Designing a nanobody against a hookworm cystatin domain-containing protein

The surface our nanobody covers is built from strands, with helices and loops alongside, and it mixes aromatic and aliphatic side chains with charged ones. It belongs to a cystatin domain-containing protein from Ancylostoma ceylanicum.

Here is the target: MKTLVVILALCGLAYATNCPNLSEITKEDIDNVNTVALVTVSHAKGNVYKLNYAKYFDVTKTPPPTEYEHSRTLTIECGNKLEDFDYILGCKTETIDCKFARRYDKLTPEEKKLLKIEQ

And here is the starting nanobody: QVQLVESGGGSVQAGGSLRLSCAASGKISDLVAMGWFRQAPGKEREGVAALLLELGVTYYADSVKGRFTVSLDNAKNTVYLQMNSLKPEDTALYYCAAARSFRRGRLNVEEYTYWGQGTQVTVSA

Modelled complex:
Amino acid sequence: MKTLVVILALCGLAYATNCPNLSEITKEDIDNVNTVALVTVSHAKGNVYKLNYAKYFDVTKTPPPTEYEHSRTLTIECGNKLEDFDYILGCKTETIDCKFARRYDKLTPEEKKLLKIEQ
Amino acid sequence: QVQLVESGGGSVQAGGSLRLSCAASGKISDLVAMGWFRQAPGKEREGVAALLLELGVTYYADSVKGRFTVSLDNAKNTVYLQMNSLKPEDTALYYCAAARSFRRGRLNVEEYTYWGQGTQVTVSA
């Protein structure tokens, strides 16, 4: 009984939650994703956001998509809130497993270097 | 502060081309975007095209996409709007605008703080 409950709980921990970190981007954050994009965010309702994609950054080991929807929907599953701003969005799987969402206007020089944004 | 001076407006027949220029001067080093807006008589001012200066990313209204091109000449601190395949519905007073920050989309009028005086574009059938 207790052993079975522990095993089920550990199996449940294997599932990803779509909860992008809103803090400063680190090198580890970039290494943990397959896409990094500039998106314009608008709130749809509740925890659902409309994303308009403007640019991919070629900063991961995965080449950027050659064809990409201009618009996608992001559902955030952890209480983090996005504002109606431009964000740098990092995802392992686009809009399903996003690891970070950083406001573009708050990027530090160090973050811009990681993103290969010339100053 | 920032001064924006438009030029290049005029009259042209439908199907023709015009190139608008917007020269920026003053405290321009921390601008993040520049864009073009237009206002036809009896209508609200609407976004036409914009450029995110740091990344060179461009944005266009659906009504002008494929016909208009926004570009930047850094040496002259000048933003251009190349307007091809002009239609009578493109007739408007065209404004250059600039912003130091954004909260919402690049074509929203309320996001822009600095404005030029406007240049008239008239397209006859």

Every structure and outcome we will see comes from computation, not from an assay. Numbering runs sequentially along each chain, without an antibody scheme. Changes are always in the binder, and each design is built on and compared with the best so far, which I call the reference.

We begin in CDR3 with Ala99Gln/Phe102Tyr/Arg106Phe. Ala99 has no steady contact, Phe102 grazes target Phe85, and Arg106 forms a salt bridge with target Asp86. The variant is predicted to enhance affinity and becomes the reference. Tyr102 packs against Asp86 and hydrogen-bonds to it, Phe106 only brushes it, and Gln99 stays clear, while binder Lys65 gains a salt bridge to target Glu69. The new hydroxyl may help, but these changes came together.

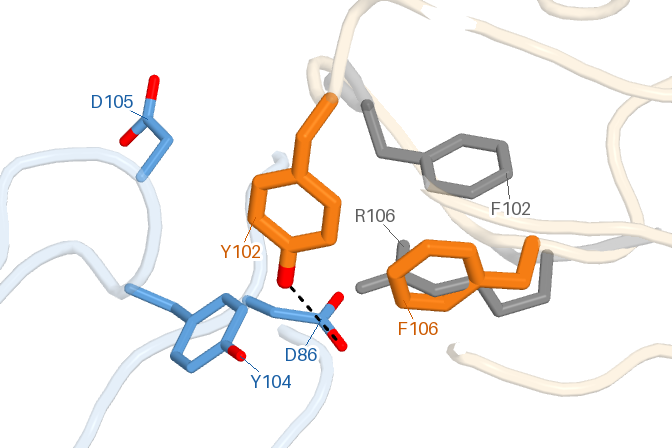
Phe102Tyr/Arg106Phe near target Asp86, Tyr104 and Asp105, with old side chains gray, new ones orange and target residues blue. In every panel, a dashed line is a polar contact in that particular model; the text follows the consensus of the predictions, so the two can differ.

Next is Leu52Pro/Tyr59Ser/Tyr102Pro. In CDR2, Leu52 rests on target Tyr104 and Tyr59 on target Ala54, and both Tyr59 and Tyr102 hydrogen-bond to target Asp86. The predicted call is far worse. No reliable pose emerges, perhaps because both tyrosines are gone and prolines constrain the backbone.

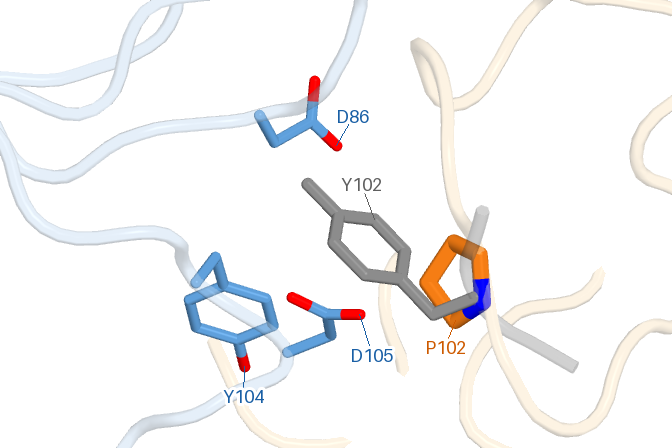
Tyr102Pro beside target Asp86, Tyr104 and Asp105.

Now take Leu55Val/Tyr102Phe/Arg103Tyr. Leu55 lies against target Phe57, Tyr104 and Ile117, Tyr102 bonds to target Asp86, and Arg103 skims target Asp84 and Phe85. Modelled binding moves sharply downward. The binder cannot be placed confidently; valine may fall short of that hydrophobic patch, and phenylalanine lacks the hydroxyl.

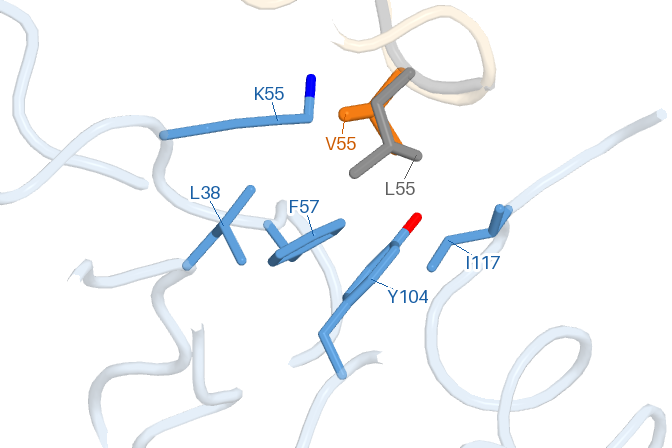
Leu55Val among target Phe57, Tyr104 and Ile117.

Arg103Phe alone replaces that light touch on target Asp84 and Phe85. Predicted binding comes out about equal, so the reference stays. Phe103 grazes Phe85, binder Arg104 settles against Asp84, and the Lys65 salt bridge disappears. Apparently neither side chain at 103 contributes much here.

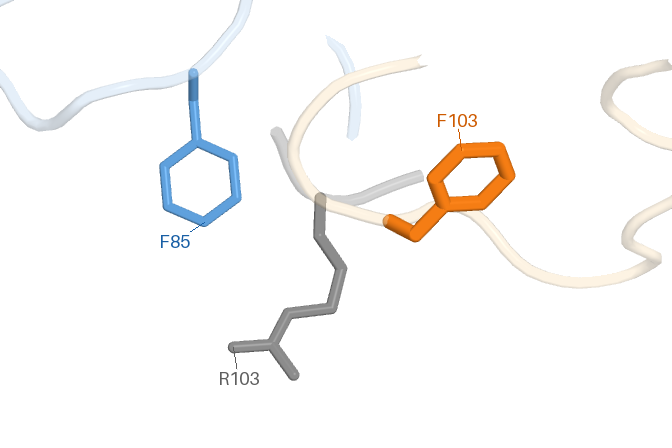
Arg103Phe beside target Phe85.

In Leu52Ile/Arg104Asp/Leu107Phe, Leu52 starts on target Tyr104, Arg104 brushes target Asp84 and Phe85, and Leu107 has no lasting contact. The computed binding call is a large loss. Ile52 still meets Tyr104, Asp104 lies on Phe85, Phe107 stays clear, and binder Lys65 loses its bridge. An added negative charge near target Asp84 and Asp86 is plausibly repelled.

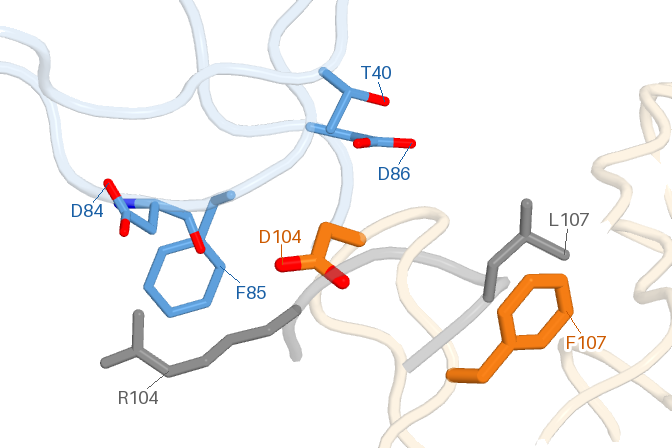
Arg104Asp/Leu107Phe with target Thr40, Asp84, Phe85 and Asp86.

Asn108Gly changes a CDR3 residue with no steady target contact. It is predicted to raise affinity, and we carry it forward. Gly108 makes no contact either, but binder Arg103 gains a backbone-to-backbone hydrogen bond with target Asp86, while binder Arg104 now packs against target Thr40 and bonds to the backbone of target Val41. Glycine's flexibility probably lets the loop settle closer.

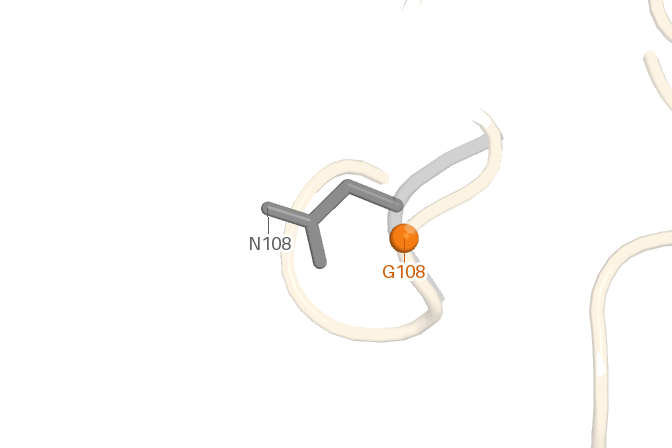
Asn108Gly, with no target residue near enough to draw.

Consider Arg103Met/Arg104Phe/Phe106Leu. Arg103 now engages target Asp84 through Asp86, Arg104 spans target Thr40, Val41, Ser42, Asp84 and Phe85, and Phe106 has no regular partner. The prediction is far worse binding. Met103 and Phe104 retain only Phe85, Leu106 stays clear, and binder Gly105 loses its backbone bond to Asp86. Hydrophobic side chains seem poorly suited to this polar network.

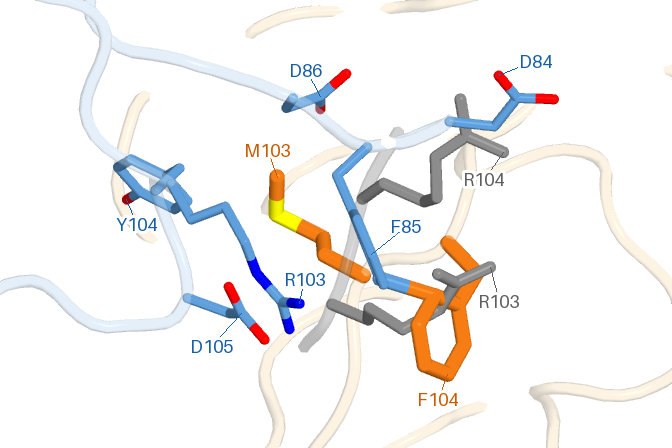
Arg103Met/Arg104Phe near target Asp84, Phe85 and Asp86, with the old binder laid onto the new pose.

Back in CDR2, we have Leu52Val/Glu54Trp/Tyr59Leu. Leu52 touches target Tyr104, and Tyr59 meets target Ala54 and Asp86. Glu54 hydrogen-bonds to Tyr104, pairs with target Lys112 and leans on target Ile117. Expected binding falls steeply. There is no dependable pose to read, though losing Glu54's charge and Tyr59's hydroxyl could matter.

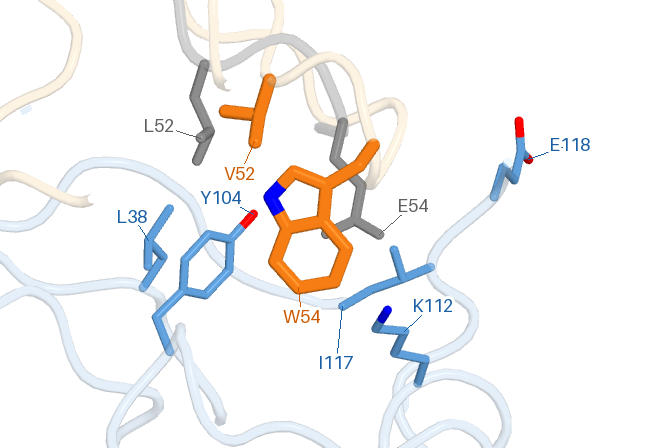
Leu52Val/Glu54Trp near target Tyr104, Lys112 and Ile117.

Leu55Asn/Tyr59Gln/Tyr102His replaces the leucine on the hydrophobic patch and both tyrosines bonded to target Asp86. Computed binding comes out much weaker than the reference. The complex is left uncertain. Polar asparagine probably suits the patch badly, and the other replacements may lack tyrosine's reach.

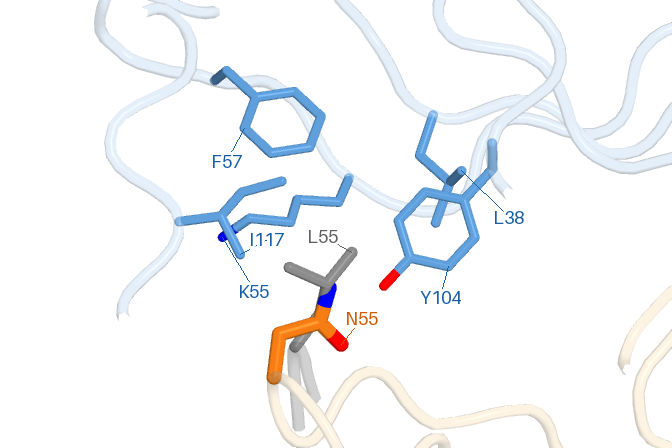
Leu55Asn near target Phe57, Tyr104 and Ile117, with the variant laid onto the earlier pose.

Glu54Asp/Leu55Arg/Arg103Lys alters the partners of target Lys112, the hydrophobic patch and the target's Asp84 to Asp86 stretch, respectively. The predicted result is a heavy loss. No trustworthy pose appears. Aspartate may be too short, and arginine would bring charge onto a greasy surface.

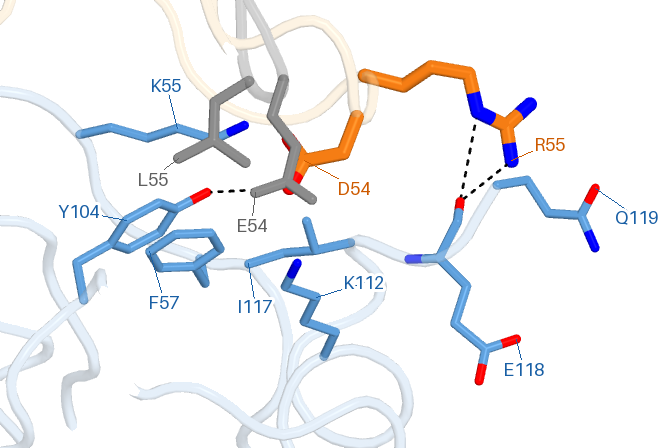
Glu54Asp/Leu55Arg with target Phe57, Tyr104, Lys112 and Ile117.

With Val32Leu/Tyr102Phe/Phe106Arg, we change two residues lacking steady contacts, plus Tyr102, which touches target Asp86 and Tyr104. The variant is predicted to reduce affinity greatly. Leu32, in CDR1, reaches Tyr104, and Arg106 bonds to target Thr40 and pairs with Asp86. Yet Phe102 has no hydrogen bond to Asp86, binder Arg103 loses its backbone bond there, and binder Arg104 leaves target Thr40 and Val41. Arg106 may be competing with Arg104.

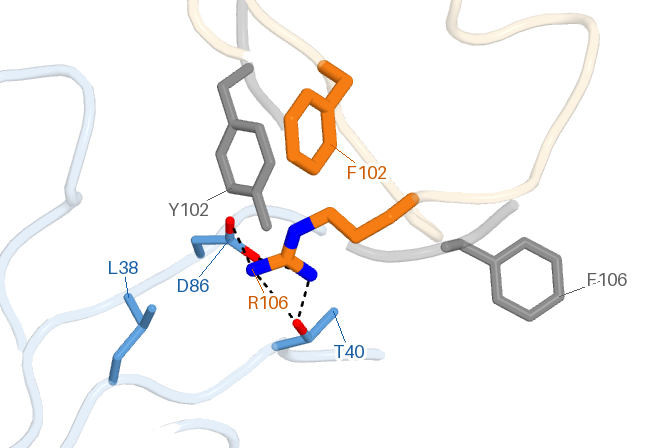
Tyr102Phe/Phe106Arg near target Leu38, Thr40 and Asp86, with the old binder laid onto the new pose.

Arg104Tyr changes only the arginine that hydrogen-bonds to target Val41 and Ser42. The modelled call is worse. The new tyrosine touches just target Asp84. Binder Tyr102 rearranges its contacts, while binder Arg103 and Gly105 lose their backbone bonds to target Asp86. This suggests that the arginine positions its neighbours too.

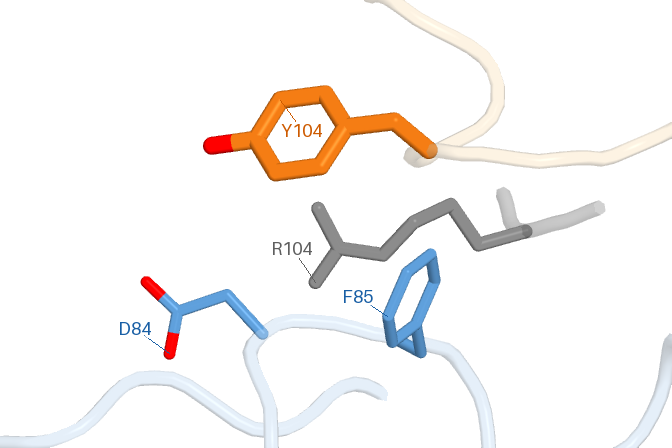
Arg104Tyr beside target Asp84 and Phe85, with the old binder laid onto the new pose.

Arg104Lys replaces that same partner of target Val41 and Ser42 while keeping its charge. Predicted binding moves downward. Lysine packs against target Asp84 and Phe85 and salt-bridges to Asp84, but misses Thr40 through Ser42, and the same backbone bonds vanish. Arginine's reach and branched hydrogen-bonding group seem to matter beyond charge.

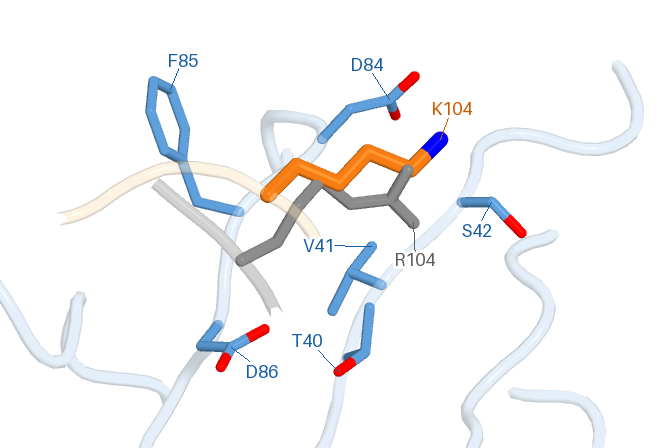
Arg104Lys among target Thr40, Val41, Ser42, Asp84 and Phe85.

In Leu52Phe/Arg103Lys/Phe106Val, Leu52 begins on target Tyr104, Arg103 along target Asp84 to Asp86, and Phe106 without a partner. Binding is expected to be weaker than the reference. Phe52 keeps Tyr104, Val106 stays clear, and Lys103 keeps Phe85 and the Asp86 backbone bond but releases Asp84. That release, or the bulk at 52, could be responsible.

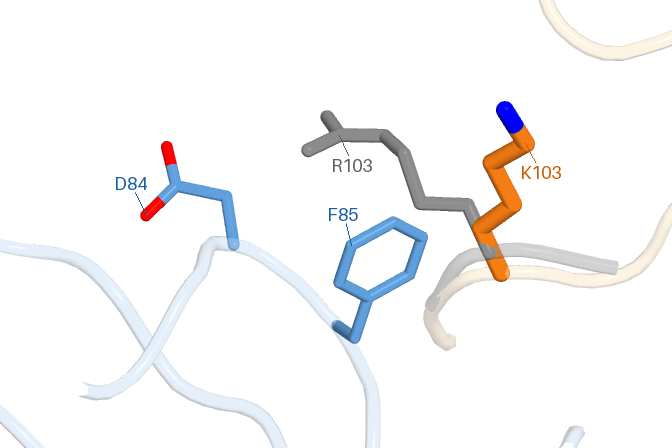
Arg103Lys beside target Asp84 and Phe85.

Leu55Phe/Arg103Lys/Gly105Asn changes the leucine on the hydrophobic patch and two residues whose backbones bond to target Asp86. The computed call is a large loss. With no convincing pose, I can only suggest that phenylalanine fits the patch poorly or that the loop needs glycine's freedom.

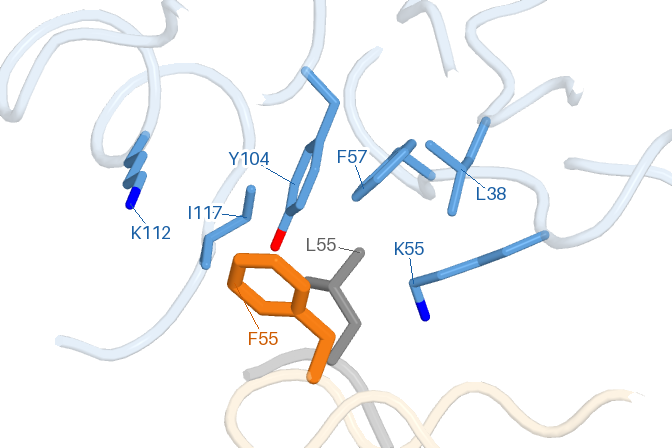
Leu55Phe near target Phe57, Tyr104 and Ile117, with the variant laid onto the earlier pose.

Then comes Glu54Met/Arg103Ser/Arg104Ala. Glu54 pairs with target Lys112, and both arginines lie over target Asp84 and Phe85. Predicted affinity is much reduced. The binder finds no well-defined placement, plausibly because complementary charges disappear from both loops.

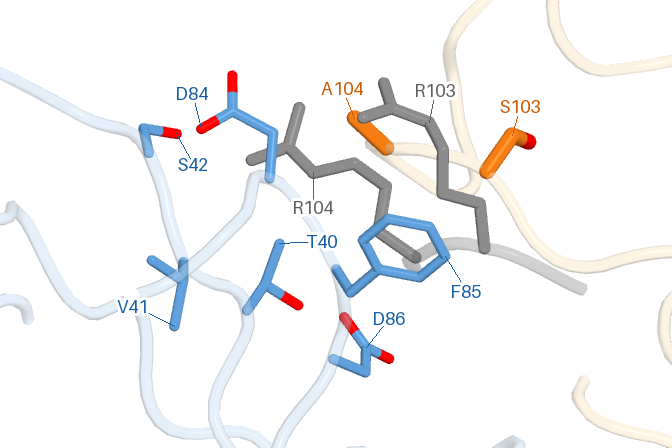
Arg103Ser/Arg104Ala near target Thr40 to Ser42 and Asp84 to Asp86, with the variant laid onto the earlier pose.

Leu52Trp enlarges the side chain resting on target Tyr104. The prediction is worse binding. Tryptophan keeps Tyr104 and adds target Leu38 and Asp86, but binder Tyr59 leaves target Ala54, and binder Arg103 loses target Phe85 and its Asp86 backbone bond. The larger ring probably displaces its neighbours.

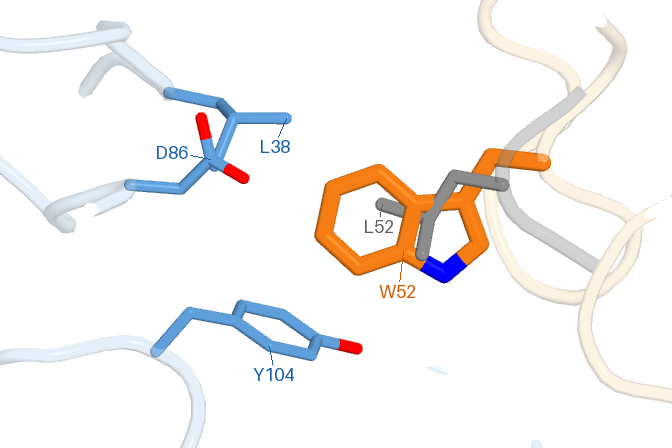
Leu52Trp among target Leu38, Asp86 and Tyr104.

Glu54Asp/Leu55Val/Arg104Gly shortens the residues that meet target Lys112, the hydrophobic patch and target Thr40 through Ser42. Modelled binding drops a long way. No pose is reliable enough to show contacts, but all three replacements may simply fall short.

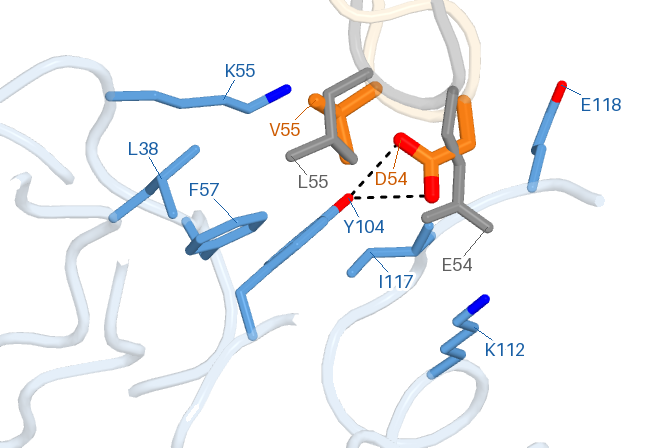
Glu54Asp/Leu55Val with target Phe57, Tyr104, Lys112 and Ile117.

The best design overall therefore carries Ala99Gln/Phe102Tyr/Arg106Phe/Asn108Gly. It is predicted to bind far better than the start, with moderate confidence in its interface.

Here is its sequence: QVQLVESGGGSVQAGGSLRLSCAASGKISDLVAMGWFRQAPGKEREGVAALLLELGVTYYADSVKGRFTVSLDNAKNTVYLQMNSLKPEDTALYYCAAQRSYRRGFLGVEEYTYWGQGTQVTVSA

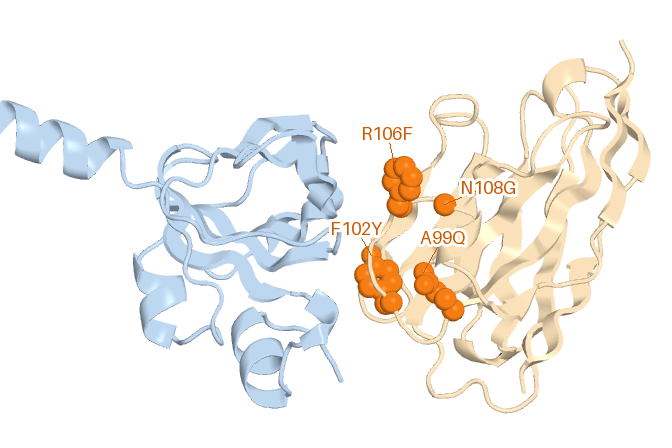
The final complex, with the target pale blue, the binder pale orange and side chains that differ from the start as orange spheres.

So what does this target want? In CDR2, the predictions favor a medium-sized hydrophobic residue at 52 against target Tyr104, glutamate at 54 for target Lys112, and leucine at 55 on the hydrophobic patch. Around target Asp86, they favor tyrosines at binder positions 59 and 102 and backbone bonds from 103 and 105. Much of that rests on combined changes, so individual contributions remain uncertain.

The clearest predicted preferences come from single changes: arginine at 104, reaching target Thr40 through Ser42, and glycine at 108, which appears to help the loop settle. The predictions argue against bulky rings at 52, lysine or tyrosine at 104, and combinations that strip away the tyrosine hydroxyls or disturb positions 54 and 55.